# Reading substitutions in a minibinder for a leucine-rich repeat protein

The target is a leucine-rich repeat domain-containing protein from Bacteroidaceae, possibly just one domain of it.

Target sequence: MKNSKENNNRMNTSIDLSRSETELCSNAFYGNKTVEKVILPDYADTVPANLFKGCINLKEVTLPMDPDIGEAAFEGCKSLTDIHISFYVGSIATNAFRGCRENIRFHADSSGINPKTLKQHIEKELGHSIELYDISGNLVVSTD

Starting minibinder, 63 residues: PPRPLTEAERREVRELAAELLEEFYRRTGMPRSAYGLYIDNPDNPPEVVARIRRKAEFKIRRR

Here is the predicted structure of the unmutated complex.
């Protein structure tokens, strides 16, 4: 797959990288004010540092299989409301979500991982509570 | 489309996929069989296998 048409990229609000054969670079979407939805490639080990920093219109992201989330990866994504977790999220760097909404909805898109355990892990990495929805669309409830 | 893998690369993919699968189970806590550390074990969830193999192939092609 080739992304050789820069003029079309300026107009694309929805970008699907799931079948991309190009390495996902740090800062690839830095300051992009057009993108609203991105599907990241399964093979990425990380959401690189600063990947979506300043993406003020980004609303929805589908994560790789089980990424670590890099420094400031979503910093300033003030429109971000939905994050889809394919299987797991590992570490979440400090300031990864700085400047984001407090009520981002996380969606567990697989049934193989206990959703209560996943929620507790993400809350530990973030340092605050989250809304996590399981594969059936039900809000996951955990005892704190 | 991705280029075909050589025989040596296919063997490297199987080896790397086994390592990635072990790490995936360890990180996630997903249930696995006692023999679940190799990619072809039929007890591994098919979607996990498919995605792990694709990740290994991507990494090998970029060496």

The site lies in the target's loops. It combines acidic residues, including E21, E23, D42, D45, D66 and D68, with the nonpolar surfaces of Y43, M65, F87, Y88 and I113. The binder meets it mainly through two helices and the loop between them.

All the complexes here are computer models, so every structure and binding outcome is a prediction rather than a measurement. Each design changes the parent sequence, meaning the best binder so far, and replaces it only after a predicted gain.

## V48I

Q: What happens when V48, in the binder's second helix, becomes isoleucine?

A: The substitution is predicted to weaken binding. I48 rests against target M65 and F87 as valine does, but binder M30 loses touch with target G112. The extra carbon finds no new partner and may shift the fit nearby.

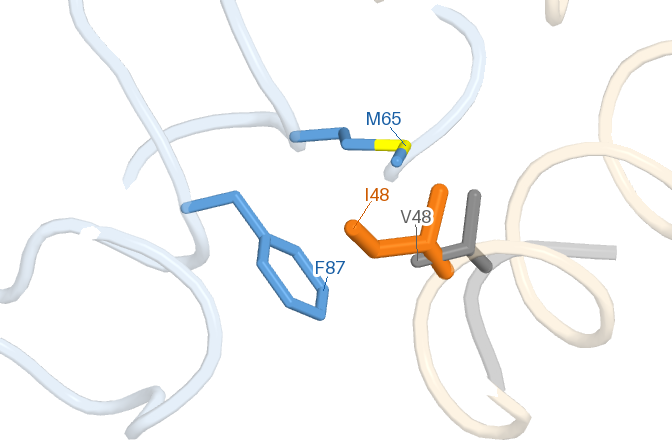
V48I beside target M65 and F87, with the old side chain gray, the new one orange and target residues blue. In every panel, a dashed line is a polar contact in that particular model; some don't hold up in repeat predictions, and the text doesn't count them.

## F58H

Q: How does histidine compare with F58, farther along that helix?

A: Predicted binding is about the same. Phenylalanine lies against target E21, E23 and Y43. Histidine keeps the E21 and Y43 contacts and hydrogen-bonds to E23, so a smaller, polar ring seems an even trade. The parent sequence retains F58.

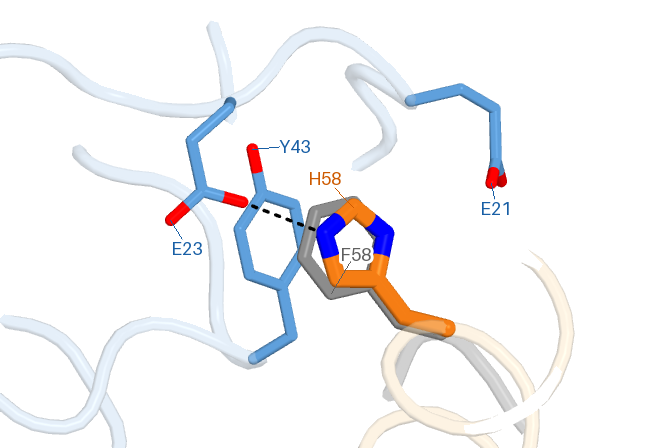
F58H with target E21, E23 and Y43.

## K55R

Q: What follows from exchanging K55 in the binder's second helix for arginine?

A: The result is a predicted gain. Lysine touches target Y43 and forms salt bridges with D45 and D66. Arginine keeps the D66 bridge, lies against Y43 and D45, and hydrogen-bonds to the backbone of Y43 and A44. Binder M30 also reaches target F87.

Arginine's flat guanidinium group donates hydrogen bonds in several directions, which probably suits this mix of backbone and acidic groups. K55R enters the parent sequence.

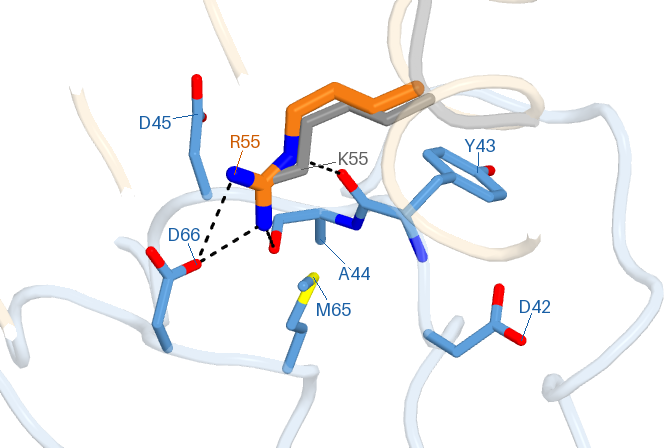
K55R among target D42, Y43, A44, D45, M65 and D66.

## E47I

Q: What does isoleucine do in place of E47, in the binder's second helix?

A: It brings a large predicted loss. Glutamate sits against target F87, whereas the isoleucine design cannot be placed reliably on the target. A nonpolar residue might seem a natural partner for phenylalanine, and the contacts do not explain this result.

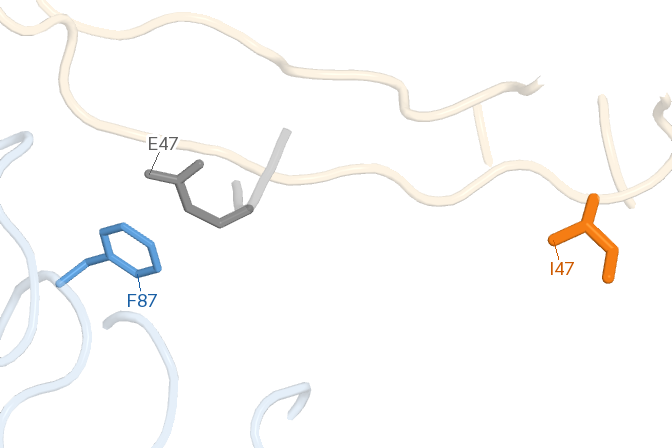
E47I near target F87, with the variant overlaid on the earlier design's pose.

## R27P

Q: How does the binder respond to proline at R27 in its first helix?

A: Binding is predicted to weaken sharply, and the modelled arrangement becomes uncertain. R27 forms salt bridges with target D66 and D68 and hydrogen-bonds to the D66 backbone, while its own backbone bonds to target Y88. Proline has no charge and tends to disrupt helices, so both lost chemistry and altered shape could contribute.

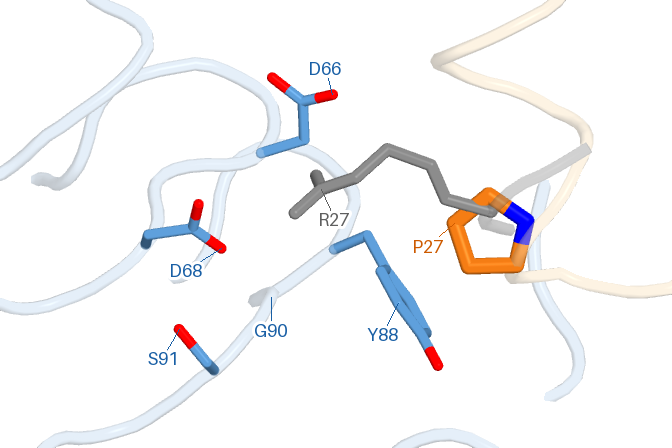
R27P with target D66, D68, Y88, G90 and S91.

## T28S

Q: What is the effect of trimming T28, in the binder's first helix, to serine?

A: This is predicted to strengthen binding. Both residues touch target Y88 and I113, so the contacts offer no clear reason. Dropping threonine's methyl group may let the helix settle more comfortably. T28S joins K55R in the parent sequence.

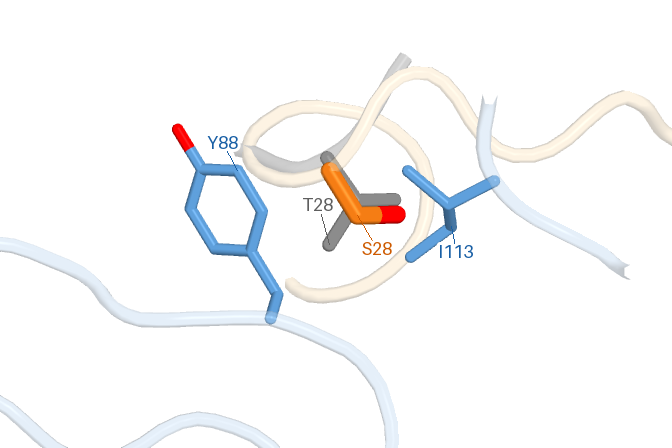
T28S beside target Y88 and I113.

## R55G

Q: What happens if binder R55 becomes glycine?

A: A large loss is predicted, with no dependable model of the complex. Glycine cannot replace arginine's hydrogen bonds to the backbone of target Y43 and A44, its salt bridge with D66, or its contact with Y43, D45 and M65. Its flexibility may also loosen the helix.

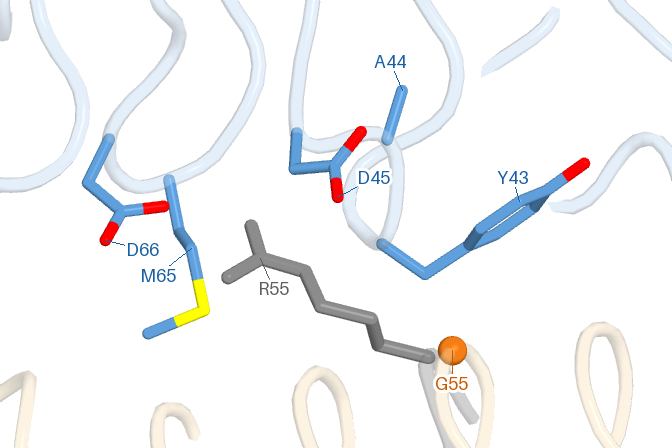
R55G overlaid on the earlier design's pose, with target Y43, A44, D45, M65 and D66.

## F58R

Q: How does arginine fare in place of binder F58?

A: It is predicted to weaken binding greatly. The parent sequence's phenylalanine lies against target E23 and Y43, but with arginine the binder has no convincing placement. Since histidine is tolerated, a compact ring beside Y43 may matter more than a positive charge near E23.

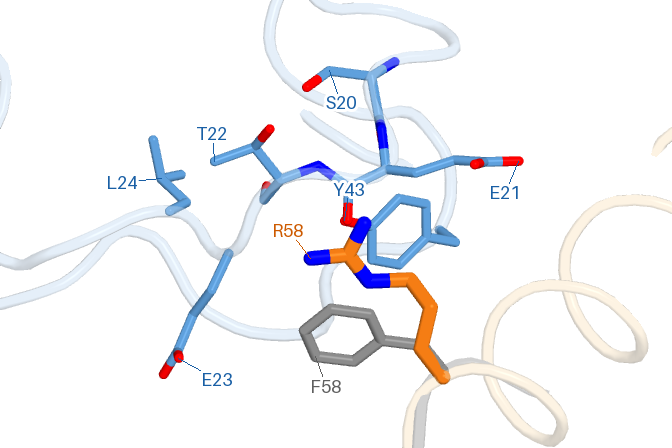
F58R overlaid on the earlier design's pose, with target S20, E21, T22, E23, L24 and Y43.

## E47H, V48L and F58M

Q: What do E47H, V48L and F58M do together in the binder's second helix?

A: They give a predicted loss. H47 only grazes target F87, which glutamate contacts more fully, while L48 preserves valine's contact with that ring. M58 keeps target Y43 but loses E23, and binder M30 comes away from F87. Thinner coverage of F87 and E23 may be responsible, though no single substitution can be blamed.

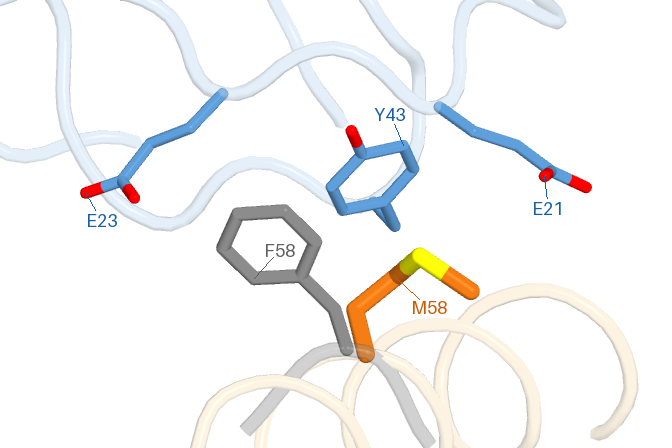
F58M, one of this design's substitutions, with target E21, E23 and Y43.

## R27Q, R51K and R55S

Q: What comes of combining R27Q, R51K and R55S across the binder's two helices?

A: Predicted binding falls steeply, and the binder's position is left in doubt. Glutamine and serine cannot form the salt bridges of R27 to target D66 and D68 or of R55 to D66. Lysine keeps the charge of R51, which lies against target D42, M65 and F87. Removing positive charge near D66 is a plausible cause, but the effects are not separated here.

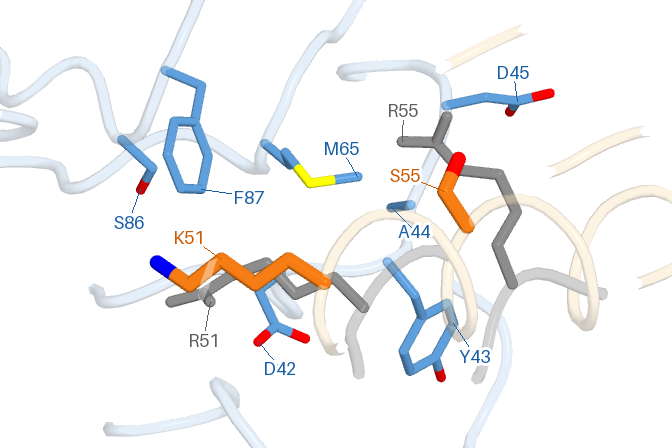
R51K and R55S with target D42, Y43, A44, D45, M65, S86 and F87.

## M30T, R51M and R62Y

Q: How does the design fare with M30T in the binder's connecting loop and R51M and R62Y in its second helix?

A: The combination produces a large predicted loss. M30 spans target F87, G112 and I113, whereas the shorter threonine just brushes I113. M51 retains contact with target D42 and M65 but not F87. Y62 trades a salt bridge with target E23 for a hydrogen bond to the E21 backbone. Uncovering the nonpolar patch may contribute, although the substitutions cannot be judged individually.

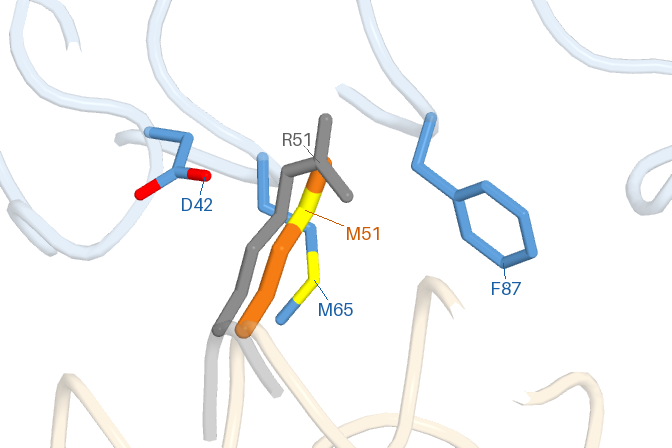
R51M with target D42, M65 and F87.

## R62K

Q: What changes when R62, near the binder's C-terminus, becomes lysine?

A: Predicted binding is essentially unchanged. Lysine keeps the salt bridge with target E23, though it loses arginine's snug contact with that residue. Either positive side chain appears adequate here, and the parent sequence keeps R62.

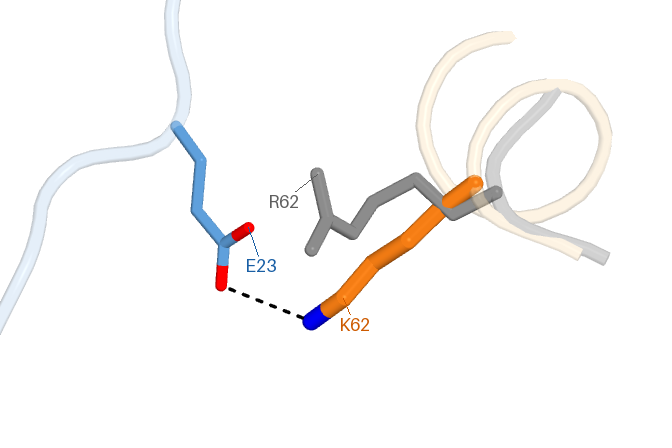
R62K beside target E23.

## R54N

Q: What does asparagine do at R54 in the binder's second helix?

A: It is predicted to weaken binding. R54 forms a salt bridge with target D42 and lies against Y43, although it also sits near the like charge of target R19. Asparagine removes that repulsion but scarcely reaches D42 or Y43.

Elsewhere, binder V48 gains contact with target M65 while binder R55 loses it, and binder R51 gains a hydrogen bond to target S86 but loses close contact with D42. Leaving D42 and Y43 poorly covered probably outweighs any benefit.

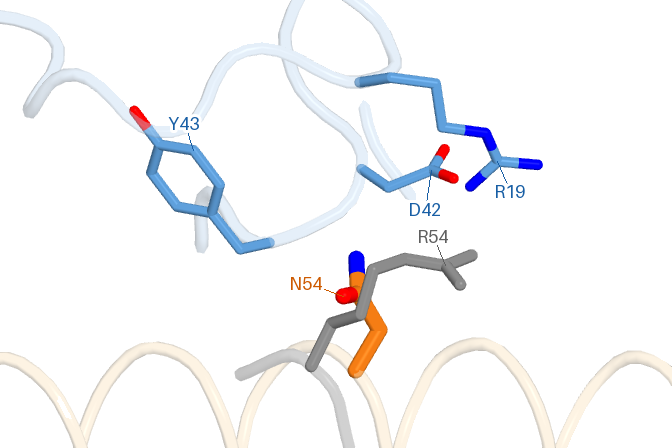
R54N with target R19, D42 and Y43.

## F24W

Q: What is the effect of enlarging F24, in the binder's first helix, to tryptophan?

A: The predicted loss is large. Phenylalanine nestles against target M65, D66 and F87, while tryptophan makes only glancing contact with them. Binder M30 also loses target F87, and binder R55 loses M65. The larger ring probably fits poorly and pushes its neighbours away from the target.

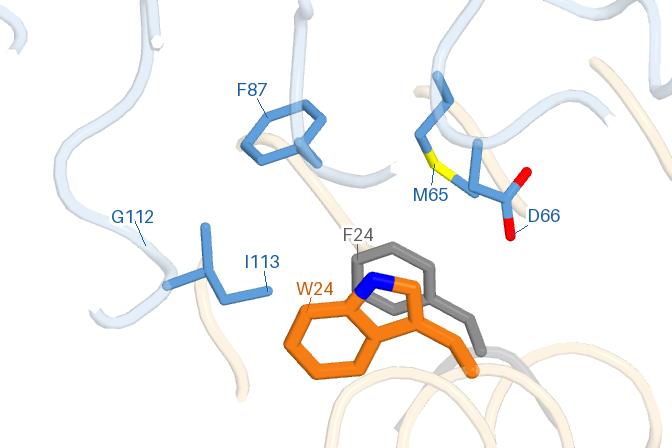
F24W with target M65, D66, F87, G112 and I113.

## P2R, S28F and R55I

Q: What happens with P2R near the binder's N-terminus, S28F in its first helix and R55I in its second?

A: Binding is predicted to weaken severely, and no trustworthy arrangement emerges. In the parent sequence, P2 touches target E21 and S28 touches Y88 and I113, where phenylalanine may be too bulky. Isoleucine cannot supply the hydrogen bonds or D66 salt bridge of binder R55. That fits the R55G result, but any of these substitutions could contribute.

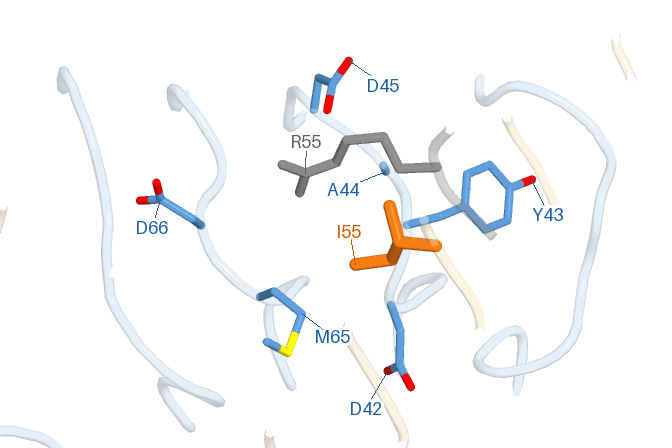
R55I with target D42, Y43, A44, D45, M65 and D66.

## A50R, R54I and R62H

Q: What results from A50R, R54I and R62H together in the binder's second helix?

A: The set is predicted to strengthen binding. A50 has no lasting target contact, but R50 takes over the salt bridge to target D42, along with the nearness to R19. I54 lies against target D42 and Y43. H62 gives up the salt bridge with target E23 and hydrogen-bonds to the E21 backbone.

Other binder residues adjust: V48 reaches target M65, F58 reaches E21, and R55 loses M65. R51 hydrogen-bonds to target S86 but no longer rests closely on D42 or F87.

Unlike R54N, this design keeps D42 paired and Y43 covered, which may explain the difference, though no substitution earns the credit alone. All three pass into the parent sequence.

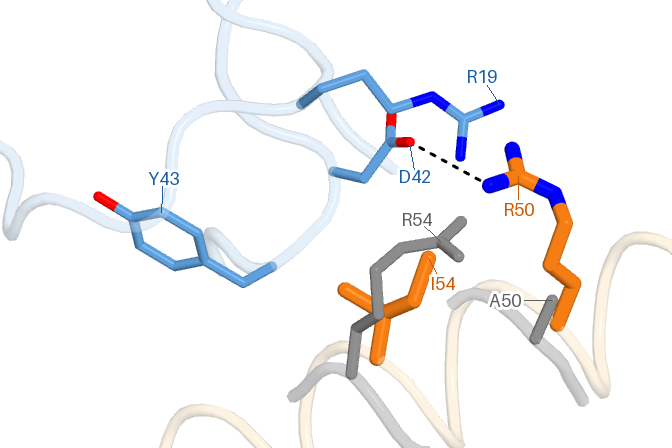
R54I and A50R with target R19, D42 and Y43.

## R51K

Q: How does lysine alone compare with binder R51 in this parent sequence?

A: There is no clear predicted change. Lysine keeps contact with target M65 but loses the D42 salt bridge and S86 hydrogen bond, and binder E47 loses target F87. Binder R50 also pairs with D42, which may cushion the change. R51 stays.

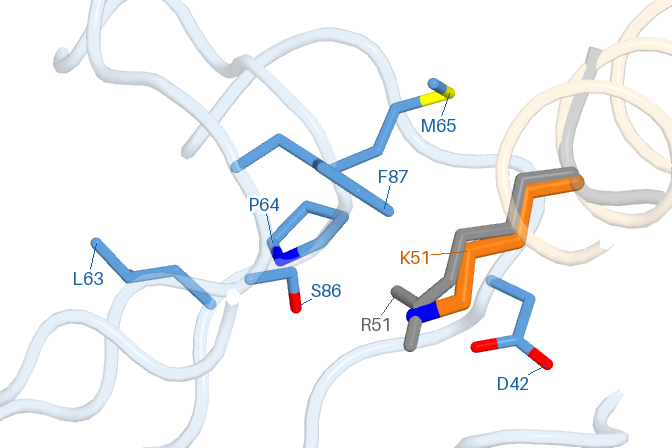
R51K with target D42, L63, P64, M65, S86 and F87.

## F58H with I54 and H62

Q: What does histidine do at binder F58 now that its neighbours have changed?

A: Predicted binding again holds about level. F58 touches target E21, T22, E23 and Y43, while H58 keeps Y43 and hydrogen-bonds to E23. Binder S28 loses target I113, and binder H62 loses its bond to the E21 backbone. The new hydrogen bond may offset these losses. F58 is retained.

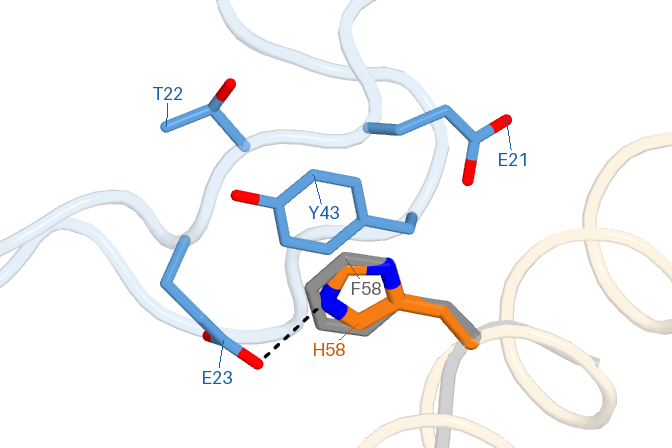
F58H with target E21, T22, E23 and Y43.

## E7P

Q: What happens when E7, early in the binder's first helix, becomes proline?

A: The prediction is much the same. Neither residue makes sustained contact with the target. Proline is often tolerated in a helix's first turn, which may help explain the contrast with R27P. The parent sequence keeps E7.

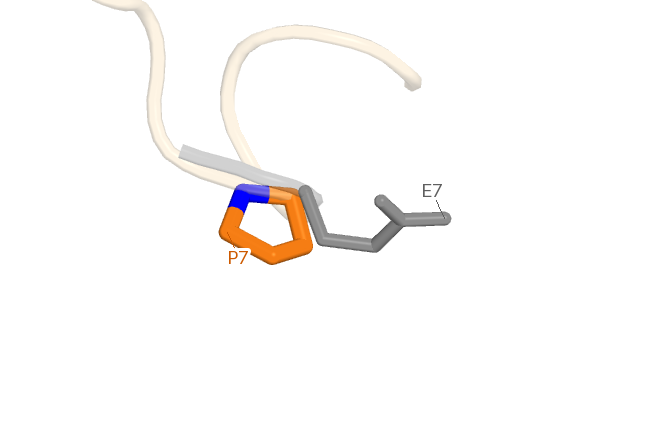
E7P, with no target residue near enough to be drawn.

## The resulting binder

The best design carries T28S, A50R, R54I, K55R and R62H. It shows a large predicted gain over the starting binder, and its interface is modelled with confidence.

Final sequence: PPRPLTEAERREVRELAAELLEEFYRRSGMPRSAYGLYIDNPDNPPEVVRRIRIRAEFKIRHR

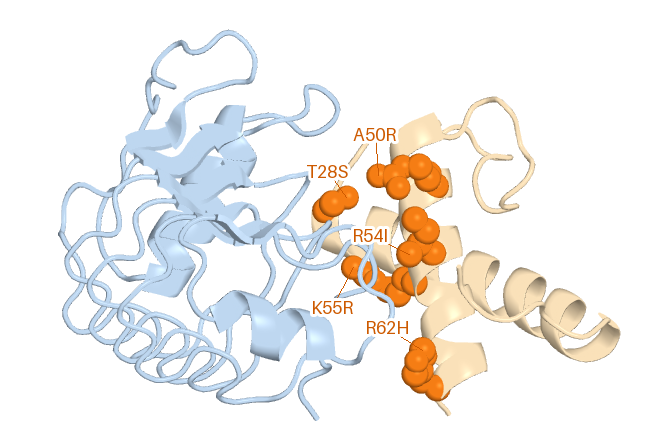
The whole final complex, with the target pale blue, the binder pale orange and side chains that differ from the start as orange spheres.

## What this target wants from a binder

The predictions favor arginine at binder positions 27 and 55, where it can pair with the acidic region around target D66 and hydrogen-bond to the loop backbone. Target D42 appears to want a positive partner too. Binder R50, with I54 covering target Y43, supplies one in the favored combination, and position 51 then accepts arginine or lysine.

Around target M65, F87, Y88 and I113, the models favor fit over bulk: binder F24, V48 and a small S28, with M30 reaching across the patch. Glutamate remains the preferred residue among those tried at binder position 47. Position 58 suits a ring, phenylalanine or histidine, against target Y43. Position 62 seems more flexible, with arginine, lysine or histidine appearing in well-ranked designs.

The predictions argue against proline at binder position 27, removing the positive charge at 55, tryptophan at 24, isoleucine at 47 or 48, asparagine alone at 54, and arginine at 58. Even on this acidic surface, positive charge appears to help only where its shape and reach suit the site.